# Mutating a nanobody against a PPPDE domain-containing protein

Target, a PPPDE domain-containing protein: MTSEKVTLYLYDLSRGLAKIYSQQLTGQQFEGIWHTAIVVYGTEYYYASGIQTAIPGQTHHGQPYKTFDMGETFIPKDVFLEFLQDISPRYTEKTYDLFEHNCNNFSNEVSQFLTGKNIPEFITNLPREALNT

Starting nanobody (numbered sequentially, not by an antibody scheme): QVQLQESGGGLVQAGGSLRLSCAASGSIFIILAMGWYRQAPGKQRELVAAISLNGEINYANSVKGRFTISRDNAANTVYLQMNSLKPEDTAVYYCNVEVFRRRRGNAEYWGQGTQVTVSS

Backbone model:
Amino acid sequence: MTSEKVTLYLYDLSRGLAKIYSQQLTGQQFEGIWHTAIVVYGTEYYYASGIQTAIPGQTHHGQPYKTFDMGETFIPKDVFLEFLQDISPRYTEKTYDLFEHNCNNFSNEVSQFLTGKNIPEFITNLPREALNT
Amino acid sequence: QVQLQESGGGLVQAGGSLRLSCAASGSIFIILAMGWYRQAPGKQRELVAAISLNGEINYANSVKGRFTISRDNAANTVYLQMNSLKPEDTAVYYCNVEVFRRRRGNAEYWGQGTQVTVSS
Repeated sequence: MTSEKVTLYLYDLSRGLAKIYSQQLTGQQFEGIWHTAIVVYGTEYYYASGIQTAIPGQTHHGQPYKTFDMGETFIPKDVFLEFLQDISPRYTEKTYDLFEHNCNNFSNEVSQFLTGKNIPEFITNLPREALNT
Repeated sequence: QVQLQESGGGLVQAGGSLRLSCAASGSIFIILAMGWYRQAPGKQRELVAAISLNGEINYANSVKGRFTISRDNAANTVYLQMNSLKPEDTAVYYCNVEVFRRRRGNAEYWGQGTQVTVSS
């Protein structure tokens, strides 16, 4: 019986600028523009221009703003990679959408598959009106 | 639609220097990050260096002190100065640019890659 730790990395794409300027620019305060990735099997997985992989914490996103313990998975890596192949037609460069189908939706689906847990709700609750300006 | 123009690779002896550049053009609203990854044959692609919207810089441990990333904001161009090159720096180097598009959100663009070969 082998388990793997599942961690959610949270990045702020605005690098702190949303917290400083969001009220002034949009009329609504928000803390960041969130990007997430799932770290499991020693690899960081995320959705951007398709499904991407990286050495954990070593991407152009910089250091994580926060990390979240999503629990453990008993799913073997080869089964997980098969799952990623199965969902990859839904997670392409062309299907990416800020509000309906973004990196955080991918991370949530992967977390549900691996652990049965959703990612924290504040990450997926985008202020649509403020971001659509 | 962002186009990346890479230049600066080639063959150099160990201890030498090269400078890579990558210019982004096209429909650009906000550049969130620009940087360089590299991939040697049979190895996983790895981050080399990146510079973000707010000027924060992130280097791979293997290149700290030898490589310097810089950016010309007016030209949307990123540079990688590679000094004290070692044979283990031999790889294809890929420019990566992440943008934020109005209404569609972030997108990543990759250059076609430039070969860097460091001979002993």

Every structure and effect described here came from a computational prediction, not a measurement.

## Trial 1: Position 98

Mutating glutamate 98 to aspartate was predicted to weaken binding. This CDR3 residue rested against target His60 in both forms, but the binder's Phe100 lost its contact with target Leu98. The cost may therefore have arisen elsewhere in the loop.

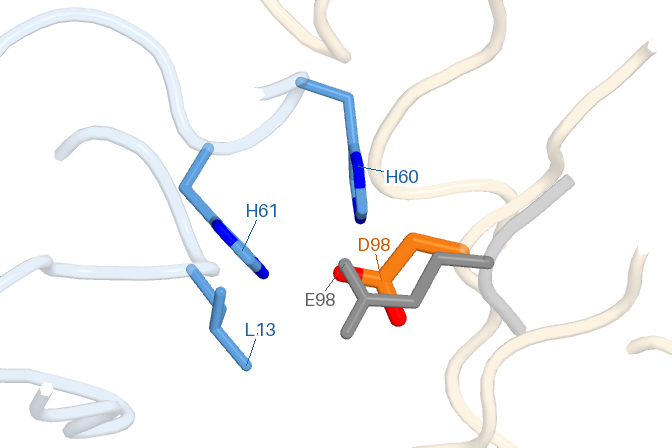
Glutamate 98 (gray) to aspartate (orange), with target Leu13, His60 and His61 in blue. Only one of the repeated predictions is pictured each time, with dashes for its possible hydrogen bonds; the description keeps to bonds found in a majority of the models.

## Trial 2: Positions 58 and 100

Asparagine 58 to glutamine, with phenylalanine 100 to leucine, was expected to hurt. In CDR2, Asn58 had only grazed target Gly62, whereas glutamine hydrogen-bonded to the backbone of target Thr59 and Gly62. However, Leu100 gave up the ring's packing against target Leu98, and binder Glu108 lost its hydrogen bond to target His60. Those losses apparently outweighed the gains.

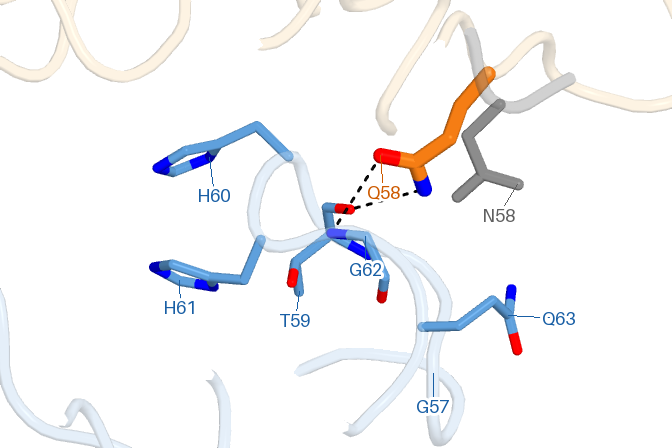
Asparagine 58 to glutamine, with target Thr59, His60 and Gly62.

## Trial 3: Positions 52 and 58

Changing serine 52 to phenylalanine and asparagine 58 to tyrosine was predicted to weaken binding sharply. Ser52 had sat against target Arg15, and Asn58 near target Gly62. Two aromatic rings may have crowded CDR2, but no reliable binding arrangement emerged to show this.

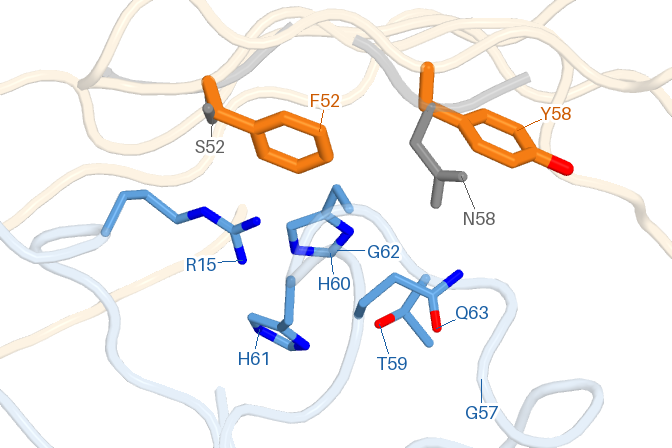
Serine 52 to phenylalanine and asparagine 58 to tyrosine, with target Arg15, His60 and Gly62.

## Trial 4: Positions 33 and 98

Alanine 33 to threonine in CDR1, plus glutamate 98 to aspartate, was expected to hurt badly. Both original residues had touched target His60, and the mutant could not be placed with confidence. Aspartate alone had cost less, suggesting that the polar threonine added to the damage in this combination.

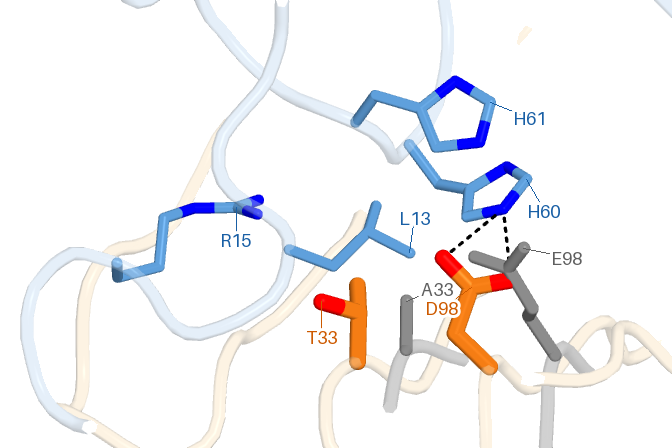
Alanine 33 to threonine and glutamate 98 to aspartate, with target Leu13 and His60.

## Trial 5: Positions 33 and 54

Together, alanine 33 to leucine and asparagine 54 to leucine were predicted to weaken binding. Leu33 still met target His60, while Leu54 in CDR2 traded a hydrogen bond to the backbone of target Arg15 for packing against target Leu17. The nanobody shifted, and CDR3 lost contacts with target His60, Tyr96 and Leu98. Either mutation could have been responsible.

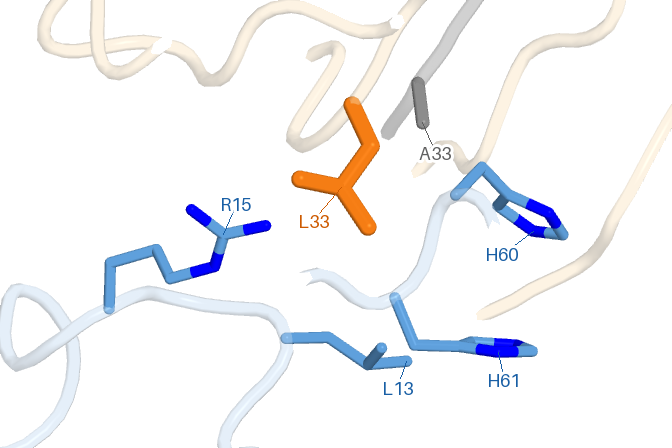
Alanine 33 to leucine, with target Leu13, Arg15 and His60.

## Trial 6: Positions 96, 98 and 105

Three CDR3 mutations, asparagine 96 to threonine, glutamate 98 to tyrosine and glycine 105 to tryptophan, were expected to hurt severely. Asn96 had hydrogen-bonded to target His60, Glu98 had leaned on it, and Gly105 had skimmed target Leu98. The new complex was too uncertain to interpret, though added bulk or disrupted bonding to the histidine could explain the result.

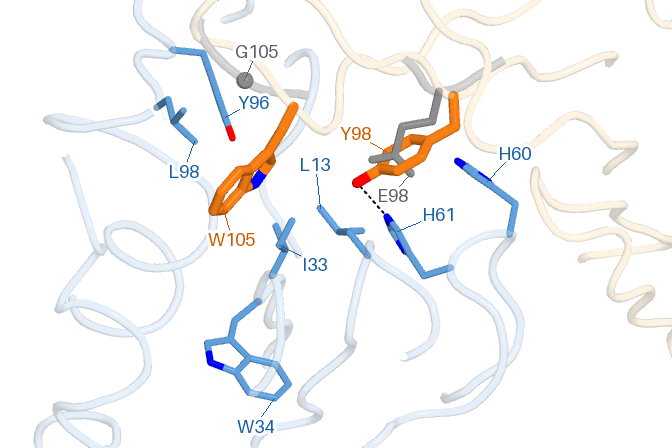
Glutamate 98 to tyrosine and glycine 105 to tryptophan, with target His60, Tyr96 and Leu98.

## Trial 7: Positions 54 and 104

With asparagine 54 to glycine and arginine 104 to glutamine, binding was predicted to weaken greatly. Glycine removed the side chain that had bonded to the backbone of target Arg15. Arg104 in CDR3 had held target Leu98 backbone to backbone, which glutamine could in principle also do. Without a dependable structure, the cause stayed open.

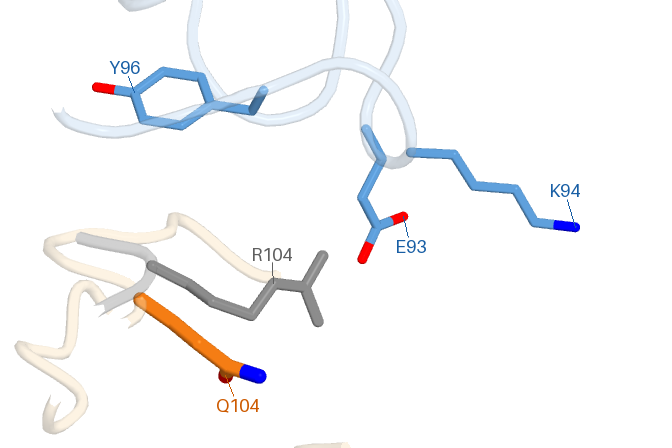
Arginine 104 to glutamine, with target Glu93, Lys94 and Tyr96.

## Trial 8: Positions 100 and 108

Pairing phenylalanine 100 to leucine with glutamate 108 to phenylalanine was expected to hurt substantially. In CDR3, Phe100 had contacted target Leu98, and Glu108 had hydrogen-bonded to target Tyr46 and His60. A phenyl ring cannot replace those bonds, which may be partly why no convincing complex formed in the prediction.

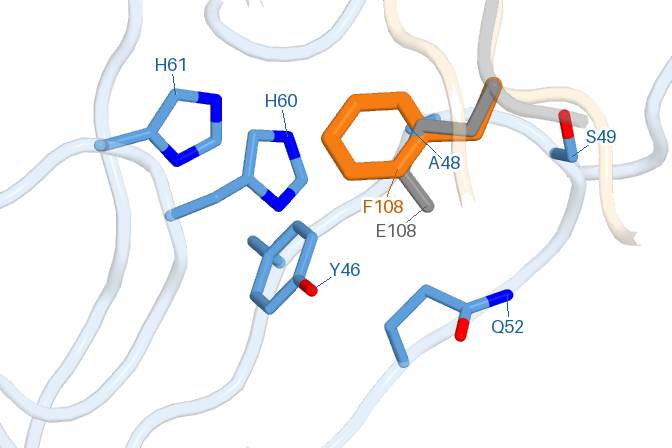
Glutamate 108 to phenylalanine, with target Tyr46, Ala48 and His60.

## Trial 9: Positions 58, 100 and 105

Asparagine 58 to serine, phenylalanine 100 to tyrosine and glycine 105 to alanine were predicted to weaken binding markedly. Only Phe100, against target Leu98, had made more than a glancing contact. The mutant's placement was uncertain, and the old contacts did not explain why such modest changes cost so much.

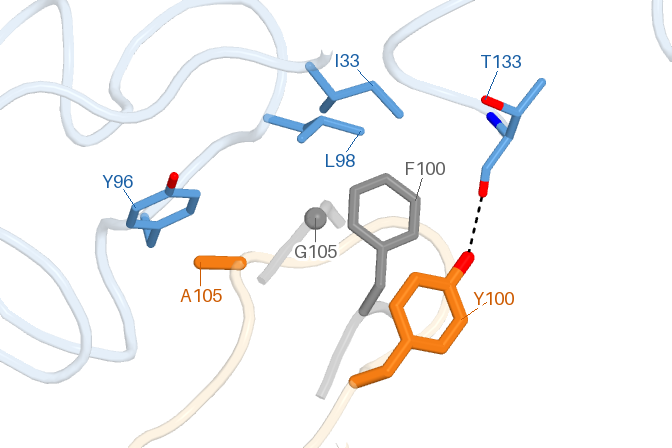
Phenylalanine 100 to tyrosine and glycine 105 to alanine, with target Ile33, Tyr96 and Leu98.

## Trial 10: Positions 96, 103 and 108

The combination of asparagine 96 to tyrosine, arginine 103 to leucine and glutamate 108 to glutamine was expected to hurt a great deal. All three CDR3 residues had supplied hydrogen bonds: Asn96 to target His60, Arg103 to target Asn132, and Glu108 to target Tyr46 and His60. Disturbing them together plausibly undid the polar contacts, although no trustworthy structure resulted.

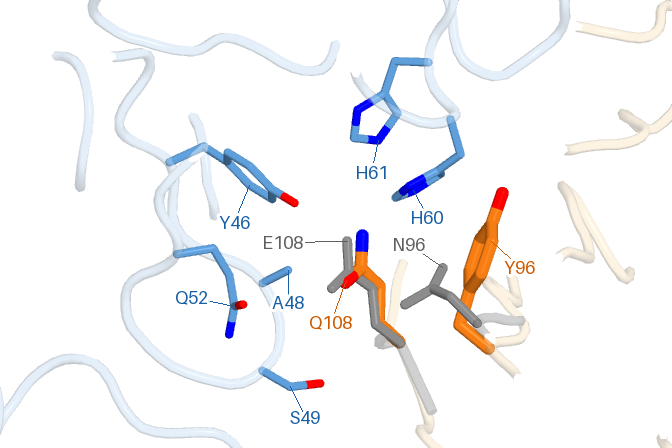
Asparagine 96 to tyrosine and glutamate 108 to glutamine, with target Tyr46, Ser49 and His60.

## Trial 11: Positions 52 and 53

In CDR2, serine 52 to leucine and leucine 53 to serine were predicted to weaken binding. Leu52 lay against target Arg15 as serine had, but Ser53 lost the hydrophobic contact with target Leu17. Binder Phe100 also came away from target Leu98. The swap seemed to sacrifice nonpolar packing without finding a new partner.

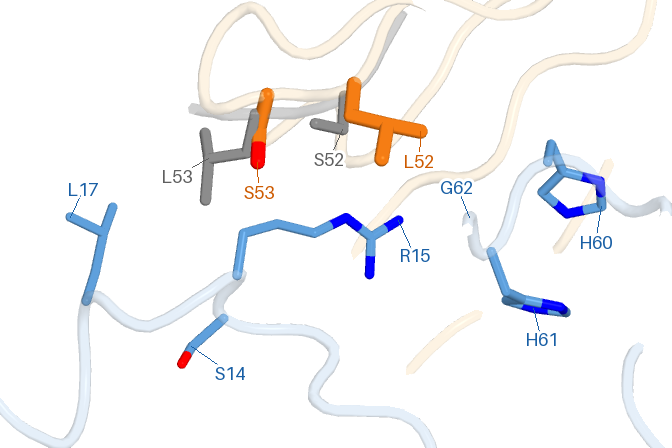
Serine 52 to leucine and leucine 53 to serine, with target Ser14, Arg15 and Leu17.

## Trial 12: Position 33

Alanine 33 to isoleucine was predicted to strengthen binding, and this variant replaced the starting design as the parent sequence. Alanine had touched only target His60; isoleucine also reached target Leu13, probably filling space between them with nonpolar surface.

The nanobody shifted, bringing its Leu32 against target Ser14 and Ile33, and adding packing between its framework Tyr37 and target His60. In exchange, binder Asn54 and Phe100 stopped packing against target Arg15 and Leu98, respectively, and binder Asn106 lost its hydrogen bond to target Tyr96.

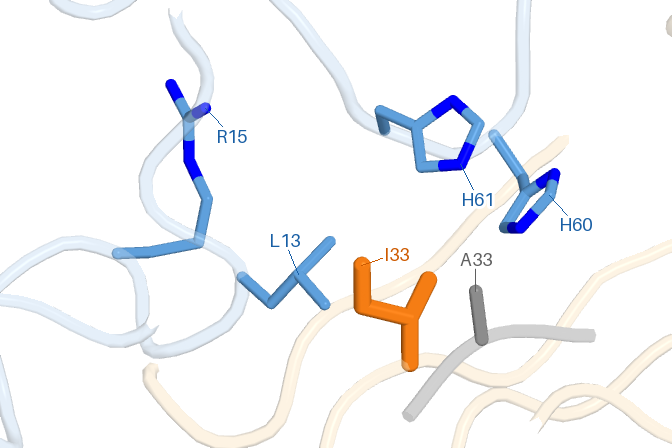
Alanine 33 to isoleucine, with target Leu13, Arg15 and His60.

## Trial 13: Positions 98 and 107

Glutamate 98 to aspartate, with alanine 107 to leucine, was expected to help, and both joined the parent sequence. Asp98 kept the hydrogen bond that Glu98 by then made to target His60, but no longer reached target Leu13. Ala107 in CDR3 had lacked a steady partner, whereas leucine settled against target Leu13, Tyr96 and Leu98. Nearby, binder Arg104 gained a salt bridge to target Asp97, and binder Gly105 a backbone hydrogen bond with target Leu98.

Since aspartate alone had been unfavorable, covering that hydrophobic patch was a plausible source of the gain. The parent sequence had changed since then, however, so the leucine's effect was not isolated.

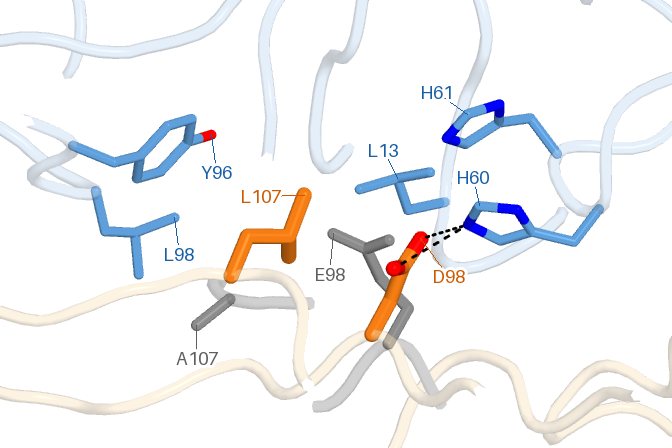
Glutamate 98 to aspartate and alanine 107 to leucine, with target Leu13, His60, Tyr96 and Leu98.

## Trial 14: Positions 50 and 56

Mutating alanine 50 to tyrosine and glutamate 56 to glutamine in CDR2 was predicted to weaken binding drastically. The small Ala50 had fitted against target His60, and Glu56 had formed a salt bridge with target Arg15. Crowding and the lost charge were both possible causes, but the mutant had no well-defined position on the target.

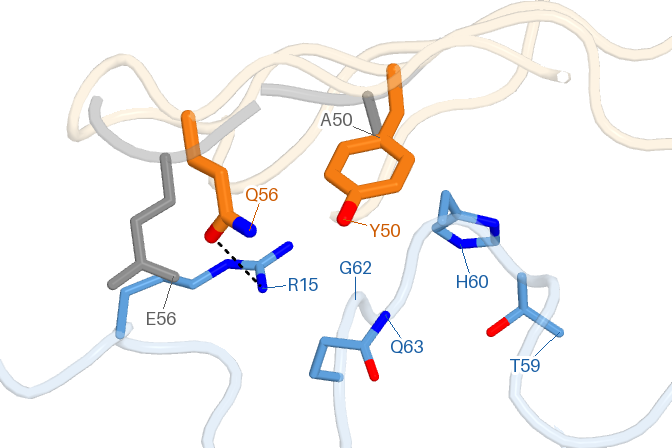
Alanine 50 to tyrosine and glutamate 56 to glutamine, with target Arg15, Thr59 and His60.

## Trial 15: Position 33

On its own, isoleucine 33 to glutamate was expected to hurt severely. Isoleucine had spanned target Leu13 and His60, and the mutant gave no reliable complex. A carboxylate in that sheltered spot would probably pay heavily for shedding water while losing the hydrophobic packing.

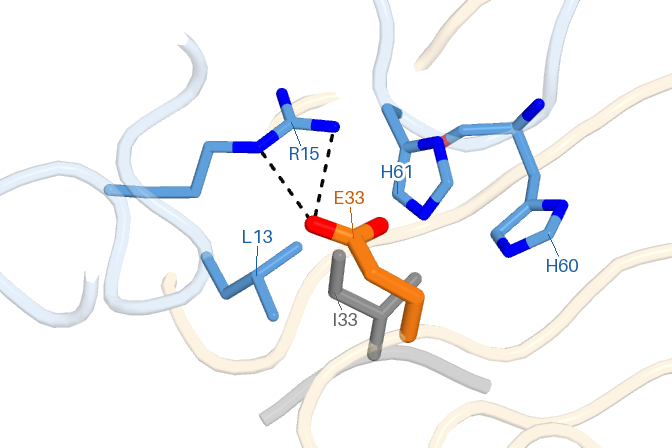
Isoleucine 33 to glutamate, with target Leu13, Arg15 and His60.

## Trial 16: Positions 54, 104 and 106

Asparagine 54 to aspartate, arginine 104 to leucine and asparagine 106 to glycine were together predicted to weaken binding greatly. Aspartate lacks the amide donor with which Asn54 may have bonded to the backbone of target Arg15, and leucine cannot form Arg104's salt bridge to target Asp97. Asn106 had only brushed target Glu93 and Tyr96. The resulting structure was too doubtful to separate these effects.

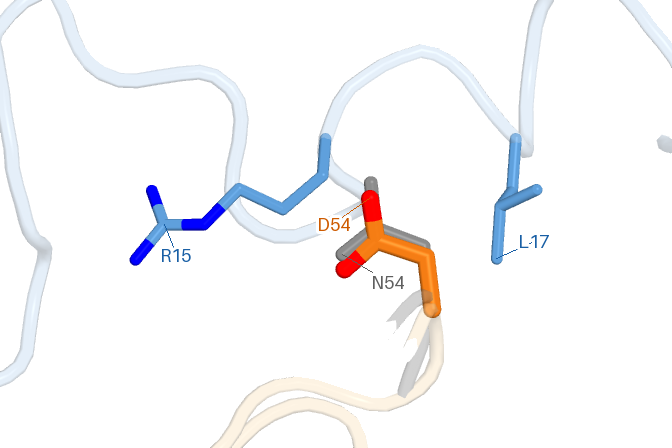
Asparagine 54 to aspartate, with target Arg15 and Leu17.

## Trial 17: Positions 57, 100 and 101

Isoleucine 57 to threonine, phenylalanine 100 to leucine and arginine 101 to threonine were expected to help, and all three entered the parent sequence. Phe100 had been resting on target Ile33; leucine instead met target Leu126 and Leu131. Position 57 in CDR2 had no steady contact before or after, and position 101 in CDR3 stayed marginal.

Binder Phe29 also reached target Leu131, and binder Arg103 bonded through its backbone to target Arg128, although the salt bridge to target Asp97 disappeared. The new hydrophobic cluster may have driven the gain. Leu100 had appeared in two unfavorable combinations, so any benefit from it may have depended on context.

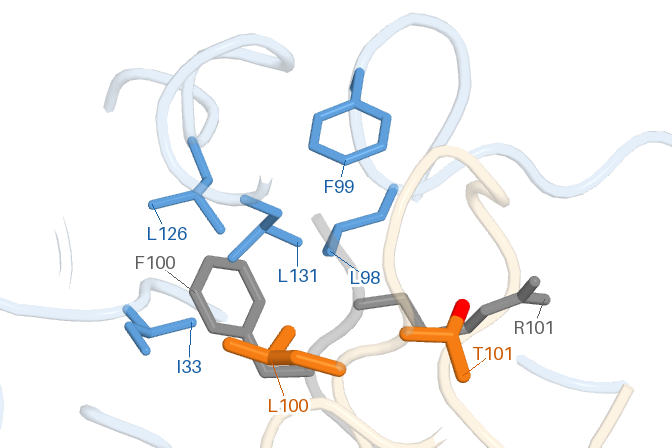
Phenylalanine 100 to leucine and arginine 101 to threonine, with target Ile33, Leu126 and Leu131.

## Trial 18: Position 54

Changing asparagine 54 to phenylalanine was predicted to weaken binding sharply. The ring kept contact with target Leu17 but lost the hydrogen bond to the backbone of target Arg15. Binder Arg103 also lost its bond to target Arg128, while framework Arg45 gained one to target Gln52. Packing alone seemed a poor substitute for the amide.

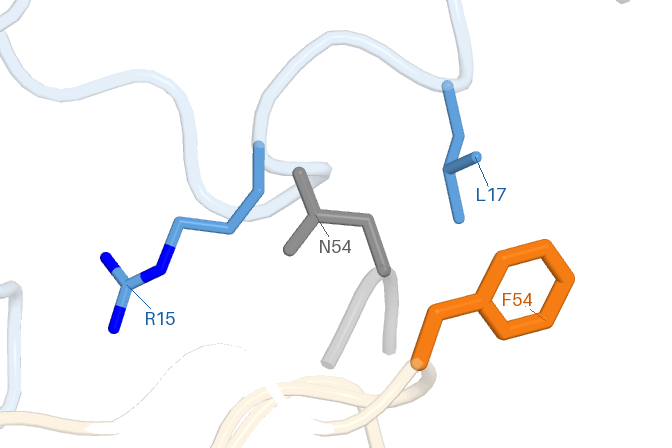
Asparagine 54 to phenylalanine, with target Arg15 and Leu17.

## What the predictions favored

The best design came from trial 17 and was predicted to bind far more strongly than the starting nanobody. It carried six new residues: Ile33, Thr57, Asp98, Leu100, Thr101 and Leu107.

Final sequence: QVQLQESGGGLVQAGGSLRLSCAASGSIFIILIMGWYRQAPGKQRELVAAISLNGETNYANSVKGRFTISRDNAANTVYLQMNSLKPEDTAVYYCNVDVLTRRRGNLEYWGQGTQVTVSS

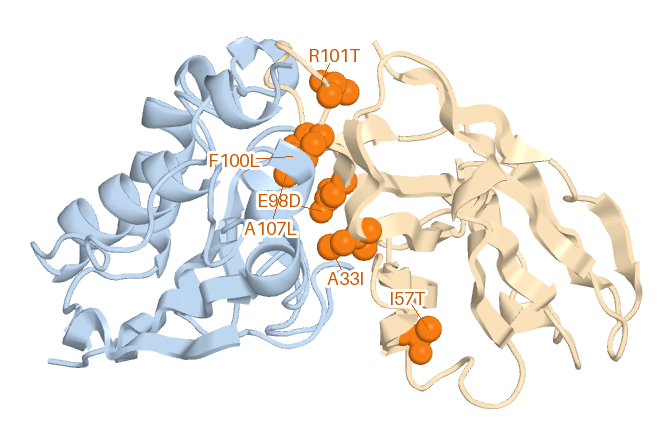
The final complex, with the target pale blue, the binder pale orange and the mutated side chains as orange spheres.

The predictions favored enclosing target His60, with hydrogen bonds from binder Tyr37, Asn96 and Asp98 and nonpolar packing from binder Ile33, Leu47 and a small Ala50. Isoleucine at 33 was the only gain shown by a single mutation. Nearby, binder Glu108 and Trp110 supplied hydrogen bonds to target Ser49.

They also favored hydrophobic side chains over the target's leucines: binder Leu32, Ile33 and Leu107 on target Leu13, binder Leu53 on target Leu17, and binder Phe29 and Leu100 around target Leu131. Target Arg15 was best matched by an amide at binder position 54 for its backbone and an acid at 56 for its charge.

The clearest things to avoid in the binder were a negative charge at 33 and replacing Asn54, which fared worse in every variant tried. Aromatic residues at 50, 52, 58, 96, 98, 105 and 108 were also disfavored, though each was tried only alongside other mutations.